Minibinder mutations against a barstar domain protein

A tryptophan in a loop, right beside a cysteine, is the most distinctive residue of this site on a barstar (barnase inhibitor) domain-containing protein from Burkholderiaceae. Every structure and effect below came from a computed prediction of the interface, and nothing was measured.

Target sequence: MDDIRVIKDRAALDGTAYVELMGGPYARTCWNAGSLFFDEEVFGLLEAAIARQIPDYDHYAFNAVGMADWLAIVAELADTGRRLGNAAQRTDALDRLGFIFSGSRQAFVARLDASCAALAGVIAEVDAWTRDVRLRHDQVTILGM

Starting binder, a helical design of 76 residues: SEEEKLELYIEIKEKQFEIFEFLRENPGNKSKAYEMAKDIVLELKIKKGNTKSIEAIELLDQAIKDLYKVIKYIQQ

In silico complex, binder last:
């Protein structure tokens, strides 16, 4: 599994196999300034929550997500992050992540405390990014693989 | 350079999206989507053969590897 982190610097990207989270509607280009970037398997840790809110979410497509729906997704992710930090709630929180990639759960739990802390960091970065983006936009776009 | 790397990746990513938009609109025509992806690979291989820059070759090799992920997805 790739390092569980957000990539903010476009210069750090190596190849095209990244998911981009951008503010606003798709504007006919990728790798936009101000976007967040994710390795595919890292973004996969968020996708179950996204798919629950957006049933037609497509990993390989542009997904327009209204800000109200996006805020609900972020709130669910934040709750999952908190539950991962609580030993009594951790198993249910792991199940809610869904682990959409083969072997992803095994890799995650192999370093469980580090993985939980790293994911909580990712979720916090997404939340902070969202708070800034919502001041200027009423939607986000997820630019898939 | 960093700008040239970014421009290459953006161009390829946008072409990948065109392939997936075609496949969404024409779900039974996987062979055409595959041809579209292979045409991009061929273009990149030609660019690779026309340069002696090790940095350019490495960028093009990475782009070709990423495009083979798209090809594998189309074939599933």
């Amino acid at each position: 599994m790739d390092d569980i982190r957000v990539i903010k610097d476009r210069a750090a990207l190596d190849g095209t196999a990244y998911v981009e989270l951008m503010g606003g509607p798709y504007a006919r280009t990728c790798w936009n300034a101000g976007s967040l970037f994710f390795d595919e398997e890292v973004f996969g840790l968020l996708e179950a929550a996204i798919a629950r809110q957006i049933p037609d979410y497509d990993h390989y497509a542009f997904n327009a997500v209204g800000m109200a729906d996006w805020l609900a997704i972020v709130a669910e992710l934040a709750d999952t992050g908190r539950r991962l930090g609580n030993a009594a709630q951790r198993t249910d929180a792991l199940d809610r992540l869904g682990f959409i990639f083969s072997g992803s759960r095994q890799a995650f739990v192999a370093r469980l405390d580090a993985s939980c802390a790293a994911l909580a960091g990712v979720i916090a970065e997404v939340d902070a990014w969202t708070r800034d983006v919502r001041l200027r936009h009423d939607q986000v776009t997820i630019l898939g693989m | 350079s960093e700008e040239e790397k970014l421009e290459l990746y953006i161009e390829i990513k946008e072409k990948q999206f065109e392939i997936f938009e075609f496949l969404r609109e024409n779900p039974g025509n996987k062979s055409k989507a595959y041809e579209m992806a292979k045409d991009i690979v061929l273009e990149l291989k030609i660019k690779k053969g026309n340069t002696k820059s090790i940095e350019a070759i490495e960028l093009l090799d990475q782009a070709i590897k990423d495009l083979y992920k798209v090809i594998k997805y189309i074939q599933q």

Each round mutated the best design so far, which I call the reference, and was judged against it. Mutations always refer to the binder. The starting design had no reliable modelled placement on the target, so there were no initial contacts to reason from.

1. Here's my read on F17P: probably a loss in predicted affinity. Neither version docked convincingly, so contacts offered no explanation. Proline lacks a backbone NH and may have distorted helix 1.

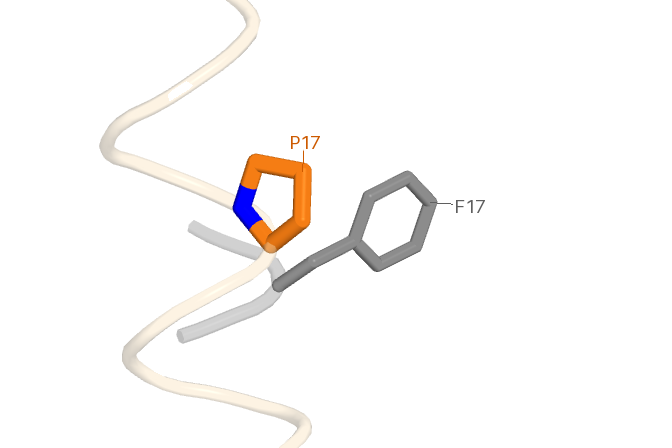
F17P, with the old binder laid onto the new pose (old side chain gray, new orange); target residues, otherwise blue, are too distant to draw. These views use one predicted model apiece and draw its polar contacts as dashes; a bond that most other predictions lack is treated as absent in the text.

2. Predicted affinity for the F20A variant went down. The mutation cut an aromatic ring on helix 1 back to a methyl group. That may have removed useful hydrophobic surface, but I had no dependable complex to check.

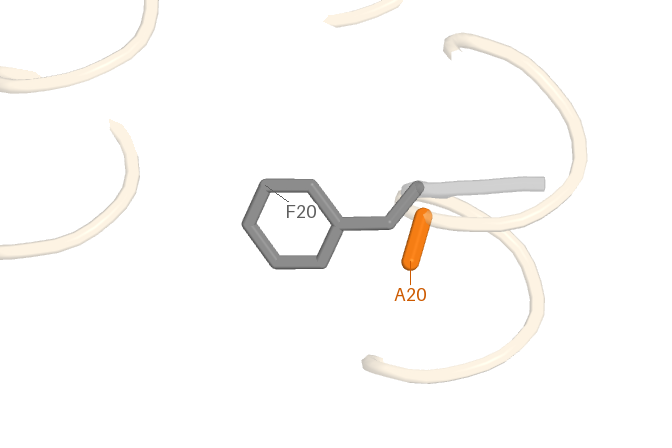
F20A, with the old binder laid onto the new pose and no target residue close enough to draw.

3. The Y9R/D66E variant's modelled affinity sank below the reference's. Helix 1 traded a ring for a positive charge, and an acid on helix 3 grew by one carbon. The placement stayed uncertain, and I couldn't blame either mutation alone.

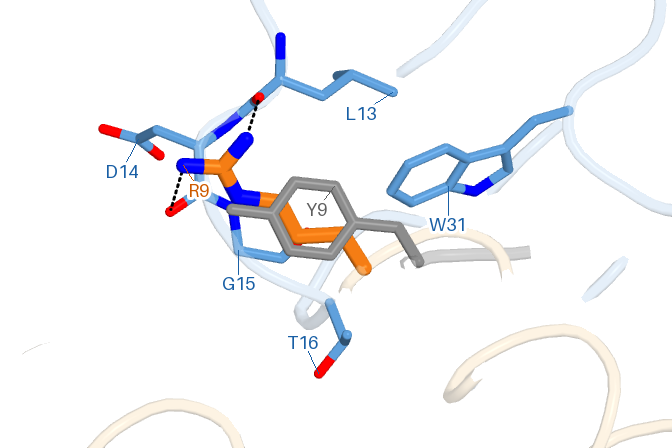
Y9R, with target L13, D14, G15, T16 and W31.

4. L6K/Q16L/Y68E left the binder's predicted hold on the target looser. Charges replaced a leucine on helix 1 and a tyrosine on helix 3, while position 16 lost its amide. No trustworthy pose emerged to show which mattered.

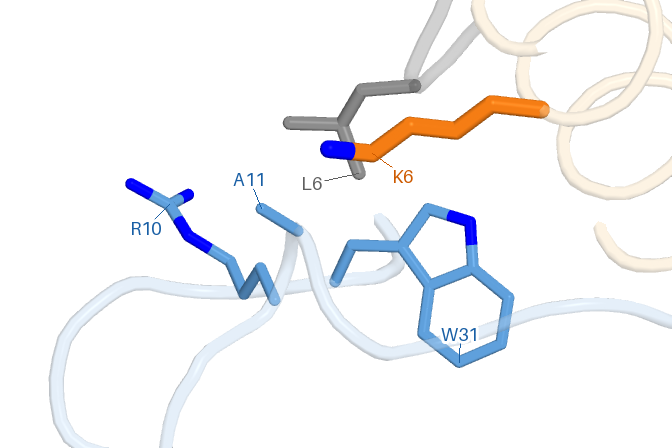
L6K, with target R10, A11 and W31.

5. The L6Q variant was predicted to lose affinity. This second polar replacement at position 6 came alone, hinting that leucine's hydrophobic character was useful near the start of helix 1, though the contacts remained unresolved.

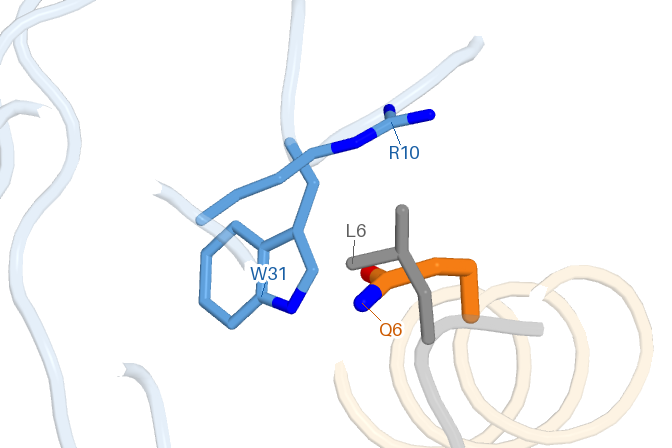
L6Q, with target R10 and W31.

6. With I10V/F17V/R24E in place, the binder underperformed the reference in the prediction. Two hydrophobic side chains on helix 1 shrank and a charge was reversed. Without a settled binding mode, the cause stayed open.

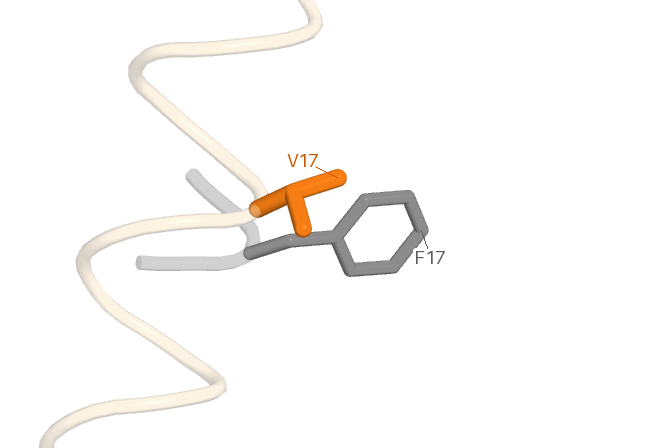
F17V, with the old binder laid onto the new pose and no target residue within drawing range.

7. My read on Y9L/I10Y/Y73M was a probable loss in computed affinity. An aromatic ring effectively moved one step along helix 1, and helix 3 lost one. The docking was again too uncertain to interpret, and the starting design remained the reference.

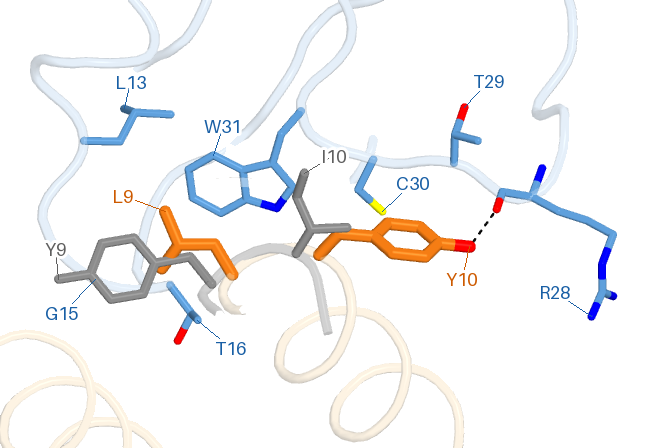
Y9L/I10Y, with target residues including G15, T16, C30 and W31.

8. Predicted affinity for the E14N/R24H variant went up, making it the new reference. The binder now had a well-defined pose, with helix 1 lying along the target's loops. Its N14 hydrogen-bonded to the backbone of target C30, while H24 made no consistent contact. The new amide was tempting to credit, but removing the arginine could have mattered as much.

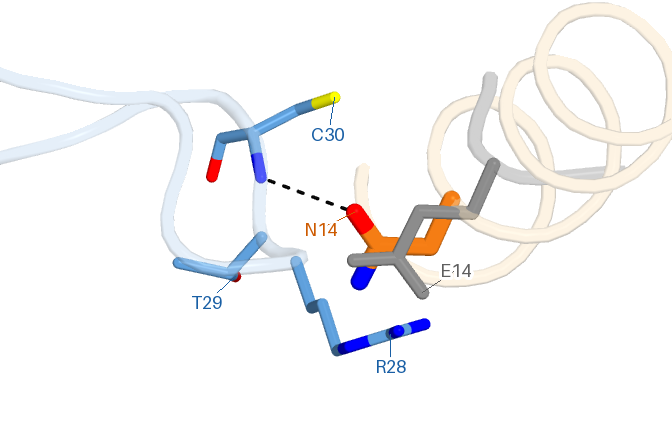
E14N, with target R28, T29 and C30.

9. The I12N/K13L/V70R variant's expected affinity sank far below the reference's, and the pose became unreliable. In the reference, binder K13 had hydrogen-bonded to the backbone of target T16, Y18 and G144 while lying against C30 and W31. Binder I12 had rested on target T16, and V70 had only grazed target M145. Lysine's ammonium group suits backbone carbonyls in a way leucine cannot, so I suspected K13L most, though it wasn't isolated.

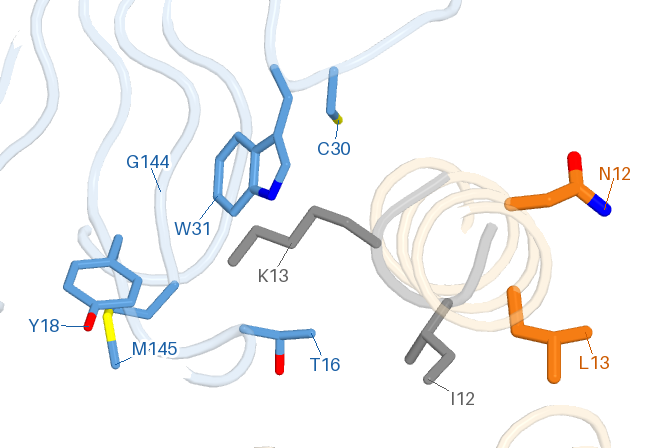
K13L/I12N laid onto the earlier pose, with target residues including T16, Y18, W31 and G144.

10. K13I/F17V/D66M left the modelled hold far looser, with no clear placement. Besides K13's hydrogen bonds, the reference had binder F17 nestled against target Y26, C30, F62, L143 and G144, and binder D66 bonded to the backbone of target T16 and A17. Isoleucine and methionine are poor substitutes for those polar groups, and valine is much shorter than phenylalanine, so all three could have contributed.

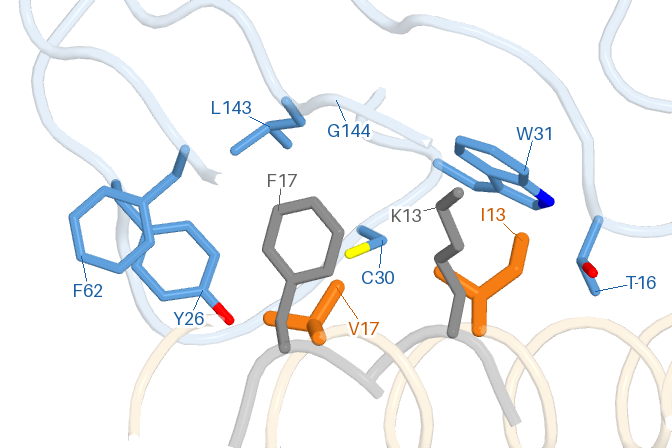
K13I/F17V laid onto the earlier pose, with target residues including Y26, C30, W31 and F62.

11. The Y9N/N14E/F17T variant was predicted to gain a great deal of affinity and became the reference. Binder Y9 had lain across target D14, G15 and T16, bonding to D14 and the G15 backbone. The smaller N9 bonded to the backbone of both L13 and G15 and packed against G15 and W31. Binder E14 kept a bond to the target C30 backbone, while T17 retained only C30 of the ring's partners.

   Nearby, binder K5 traded a bond to the target L13 backbone for a salt bridge with D14, and binder Q16 gained a hydrogen bond to target T16. I inferred that asparagine let the helix seat better against this loop, although the three mutations shared the result.

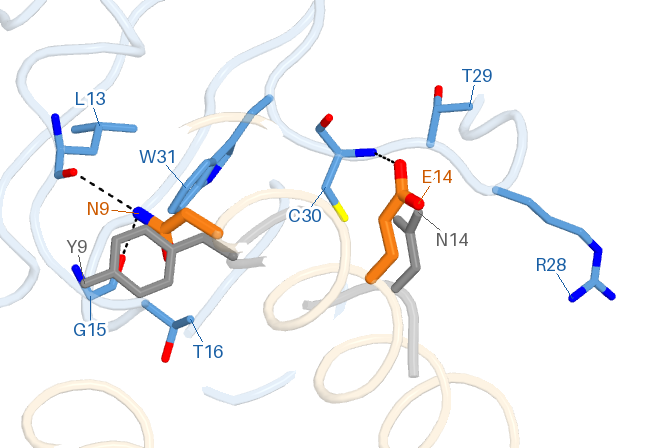
Y9N/N14E, with target residues including L13, G15, C30 and W31.

12. With N9V/K13I/E21Q in place, the binder fell far short of the reference in predicted affinity and lost its defined pose. Nonpolar side chains at 9 and 13 could not bond to the target backbone. Binder E21 had also bonded to target Y26 and formed a salt bridge with R28, a pairing unavailable to neutral glutamine. Any of these losses might have been responsible.

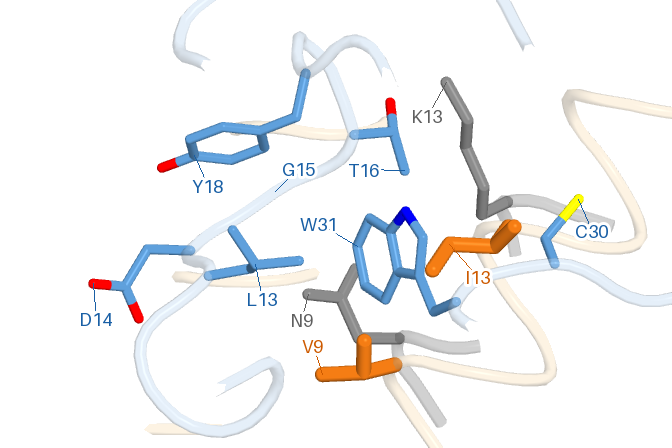
K13I/N9V laid onto the earlier pose, with target residues including L13, G15, Y18 and W31.

13. Here's my read on E58K: probably a gain in predicted affinity, and it was carried forward. Neither side chain at this helix 3 position touched the target consistently, so contacts didn't explain it. The target is acidic overall, which made a long-range charge effect plausible.

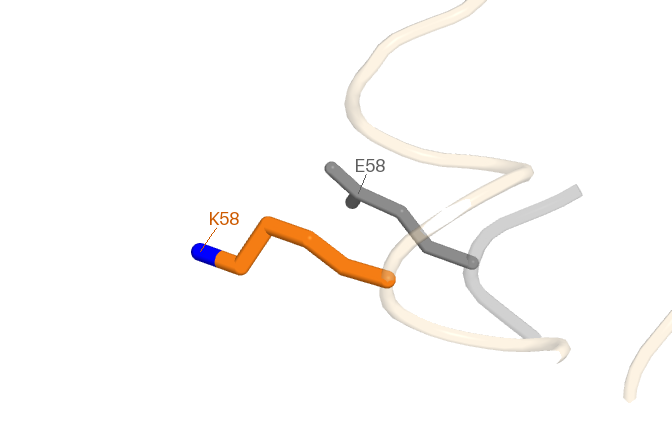
E58K, with no target residue near enough to draw.

14. Predicted affinity for the N9Y variant went down sharply, and the binder could no longer be placed reliably. This isolated position 9, where asparagine had bonded to the backbone of target L13 and G15. Tyrosine had been compatible with a pose in round 8, but here the compact amide appeared to fit beside target W31 much better.

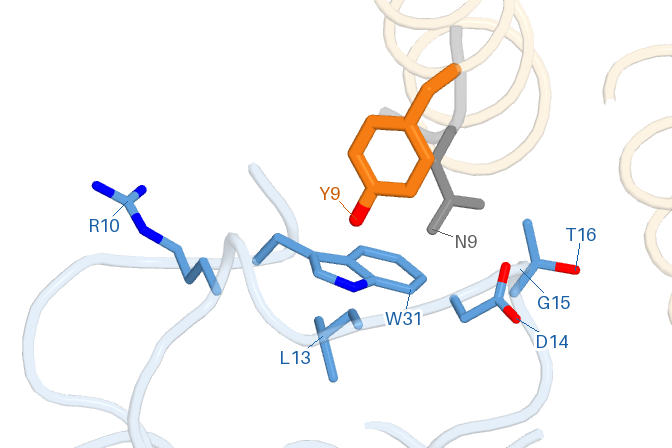
N9Y, with target R10, L13, D14, G15, T16 and W31.

15. The Q16I variant's computed affinity dropped far below the reference's. Glutamine had hydrogen-bonded to target T16, whereas isoleucine merely leaned on it. Binder D66 picked up a bond to T16, but binder Y73 lost its bond to target D58, and binder N9 and E21 lost packing against target G15 and Y26, respectively. The spread of changes suggested that a branched, nonpolar residue here shifted the whole fit.

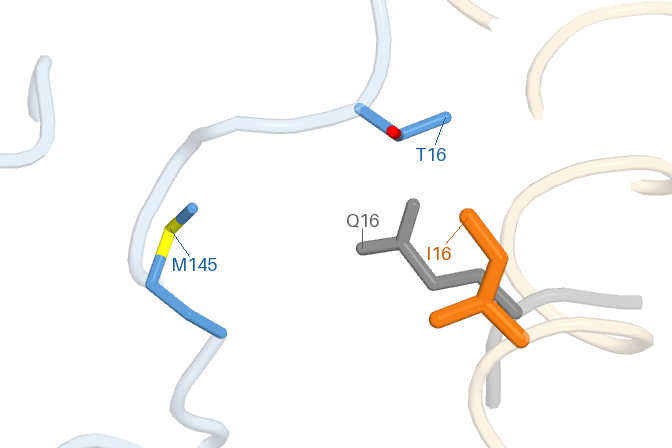
Q16I, with target T16 and M145.

16. T17F left the predicted hold tighter and joined the reference. Threonine had touched only target C30, while the restored ring also reached Y26, A61, F62, L143 and G144, apparently filling a largely hydrophobic pocket. Binder E14 gained packing against target T29, and binder E21 lost it against F62. Round 11 had therefore probably succeeded despite F17T.

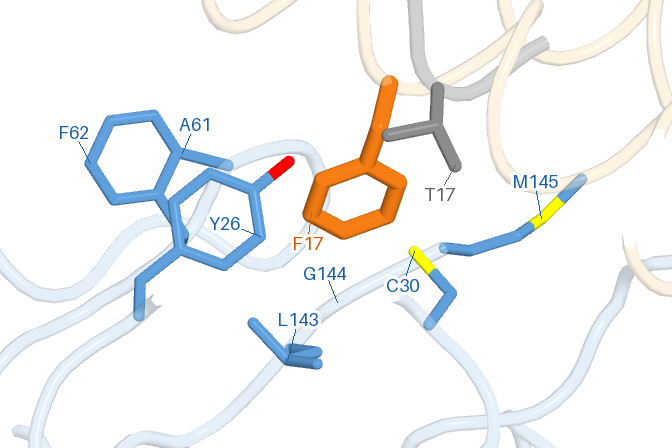
T17F, with target residues including Y26, C30, A61, F62 and L143.

17. The N9K/F20K/Y73R variant was expected to lose much of its affinity, and it had no dependable pose. Binder F20 had covered target Y60, A61 and M145, and binder Y73 had lain against Y60 while bonding to D58. Charged side chains probably suited that hydrophobic patch poorly, whatever the target's net charge, though losing N9 could have been enough alone.

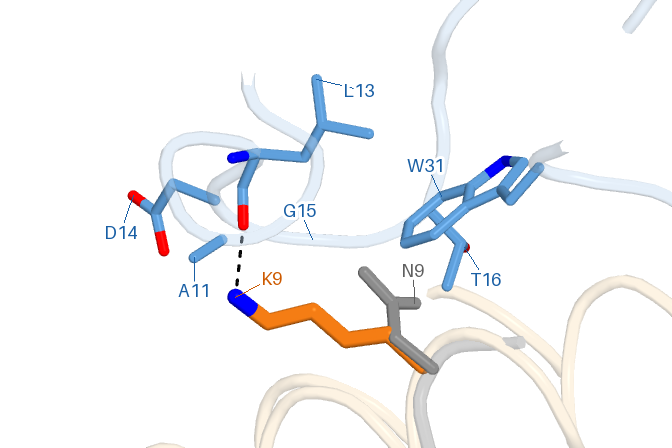
N9K, with target A11, L13, D14, G15, T16 and W31.

18. With V70L in place, the binder underperformed the reference by a wide predicted margin. Valine on helix 3 had sat against target Y60, yet the larger leucine made no stable contact. Binder K13 lost its bond to the target Y18 backbone, and binder E2 no longer lay near target D9 and A11. New contacts from binder E21 to target F62 and from binder D66 to target T16 evidently didn't compensate. I suspected that leucine's shape nudged the helices out of position.

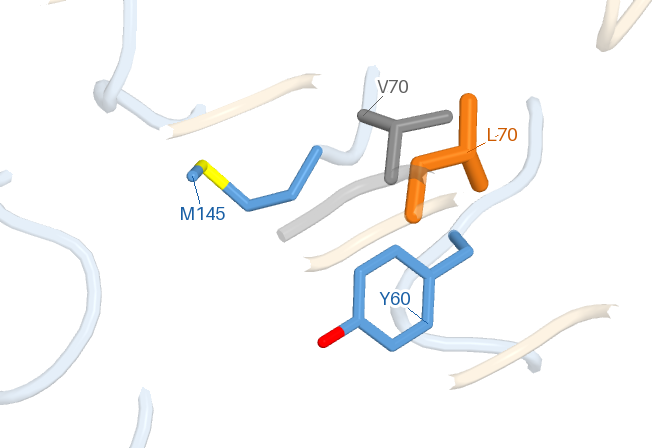
V70L, with target Y60 and M145.

The best design overall came from round 16 and ranked far above the start in the predictions. It carried Y9N/R24H/E58K, since positions 14 and 17 had returned to their starting residues.

Final sequence: SEEEKLELNIEIKEKQFEIFEFLHENPGNKSKAYEMAKDIVLELKIKKGNTKSIEAIKLLDQAIKDLYKVIKYIQQ

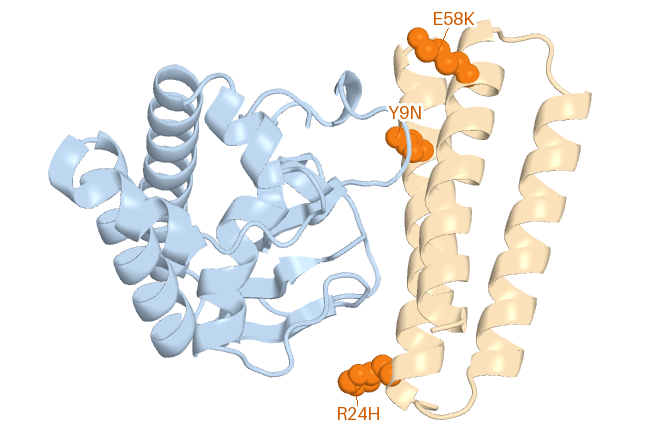
The final complex, with the target pale blue, the binder pale orange and side chains that differ from the start as orange spheres.

The predictions favored a binder whose helix 1 offered polar groups to the target's loops: a compact asparagine at 9, a lysine at 13 bridging several backbone segments, and a glutamine at 16 for target T16. Beside these, they favored phenylalanine at 17 for the pocket around target Y26 and F62, another at 20 over target Y60 and M145, and a small valine at 70. Single mutations supported each choice except K13, which only ever changed alongside others.

Around that core, the final model paired binder K5, E21 and K69 with target D14, R28 and E40, respectively, and binder D66 and Y73 added hydrogen bonds from helix 3. Binder L6 rested on target R10 and binder H24 on target F62, while lysine was preferred to glutamate at binder position 58 without any direct contact. The predictions disfavored a bulky ring at 9, nonpolar replacements for the hydrogen-bonding residues, loss of the rings at 17 or 20, and even the seemingly mild step from valine to leucine at 70.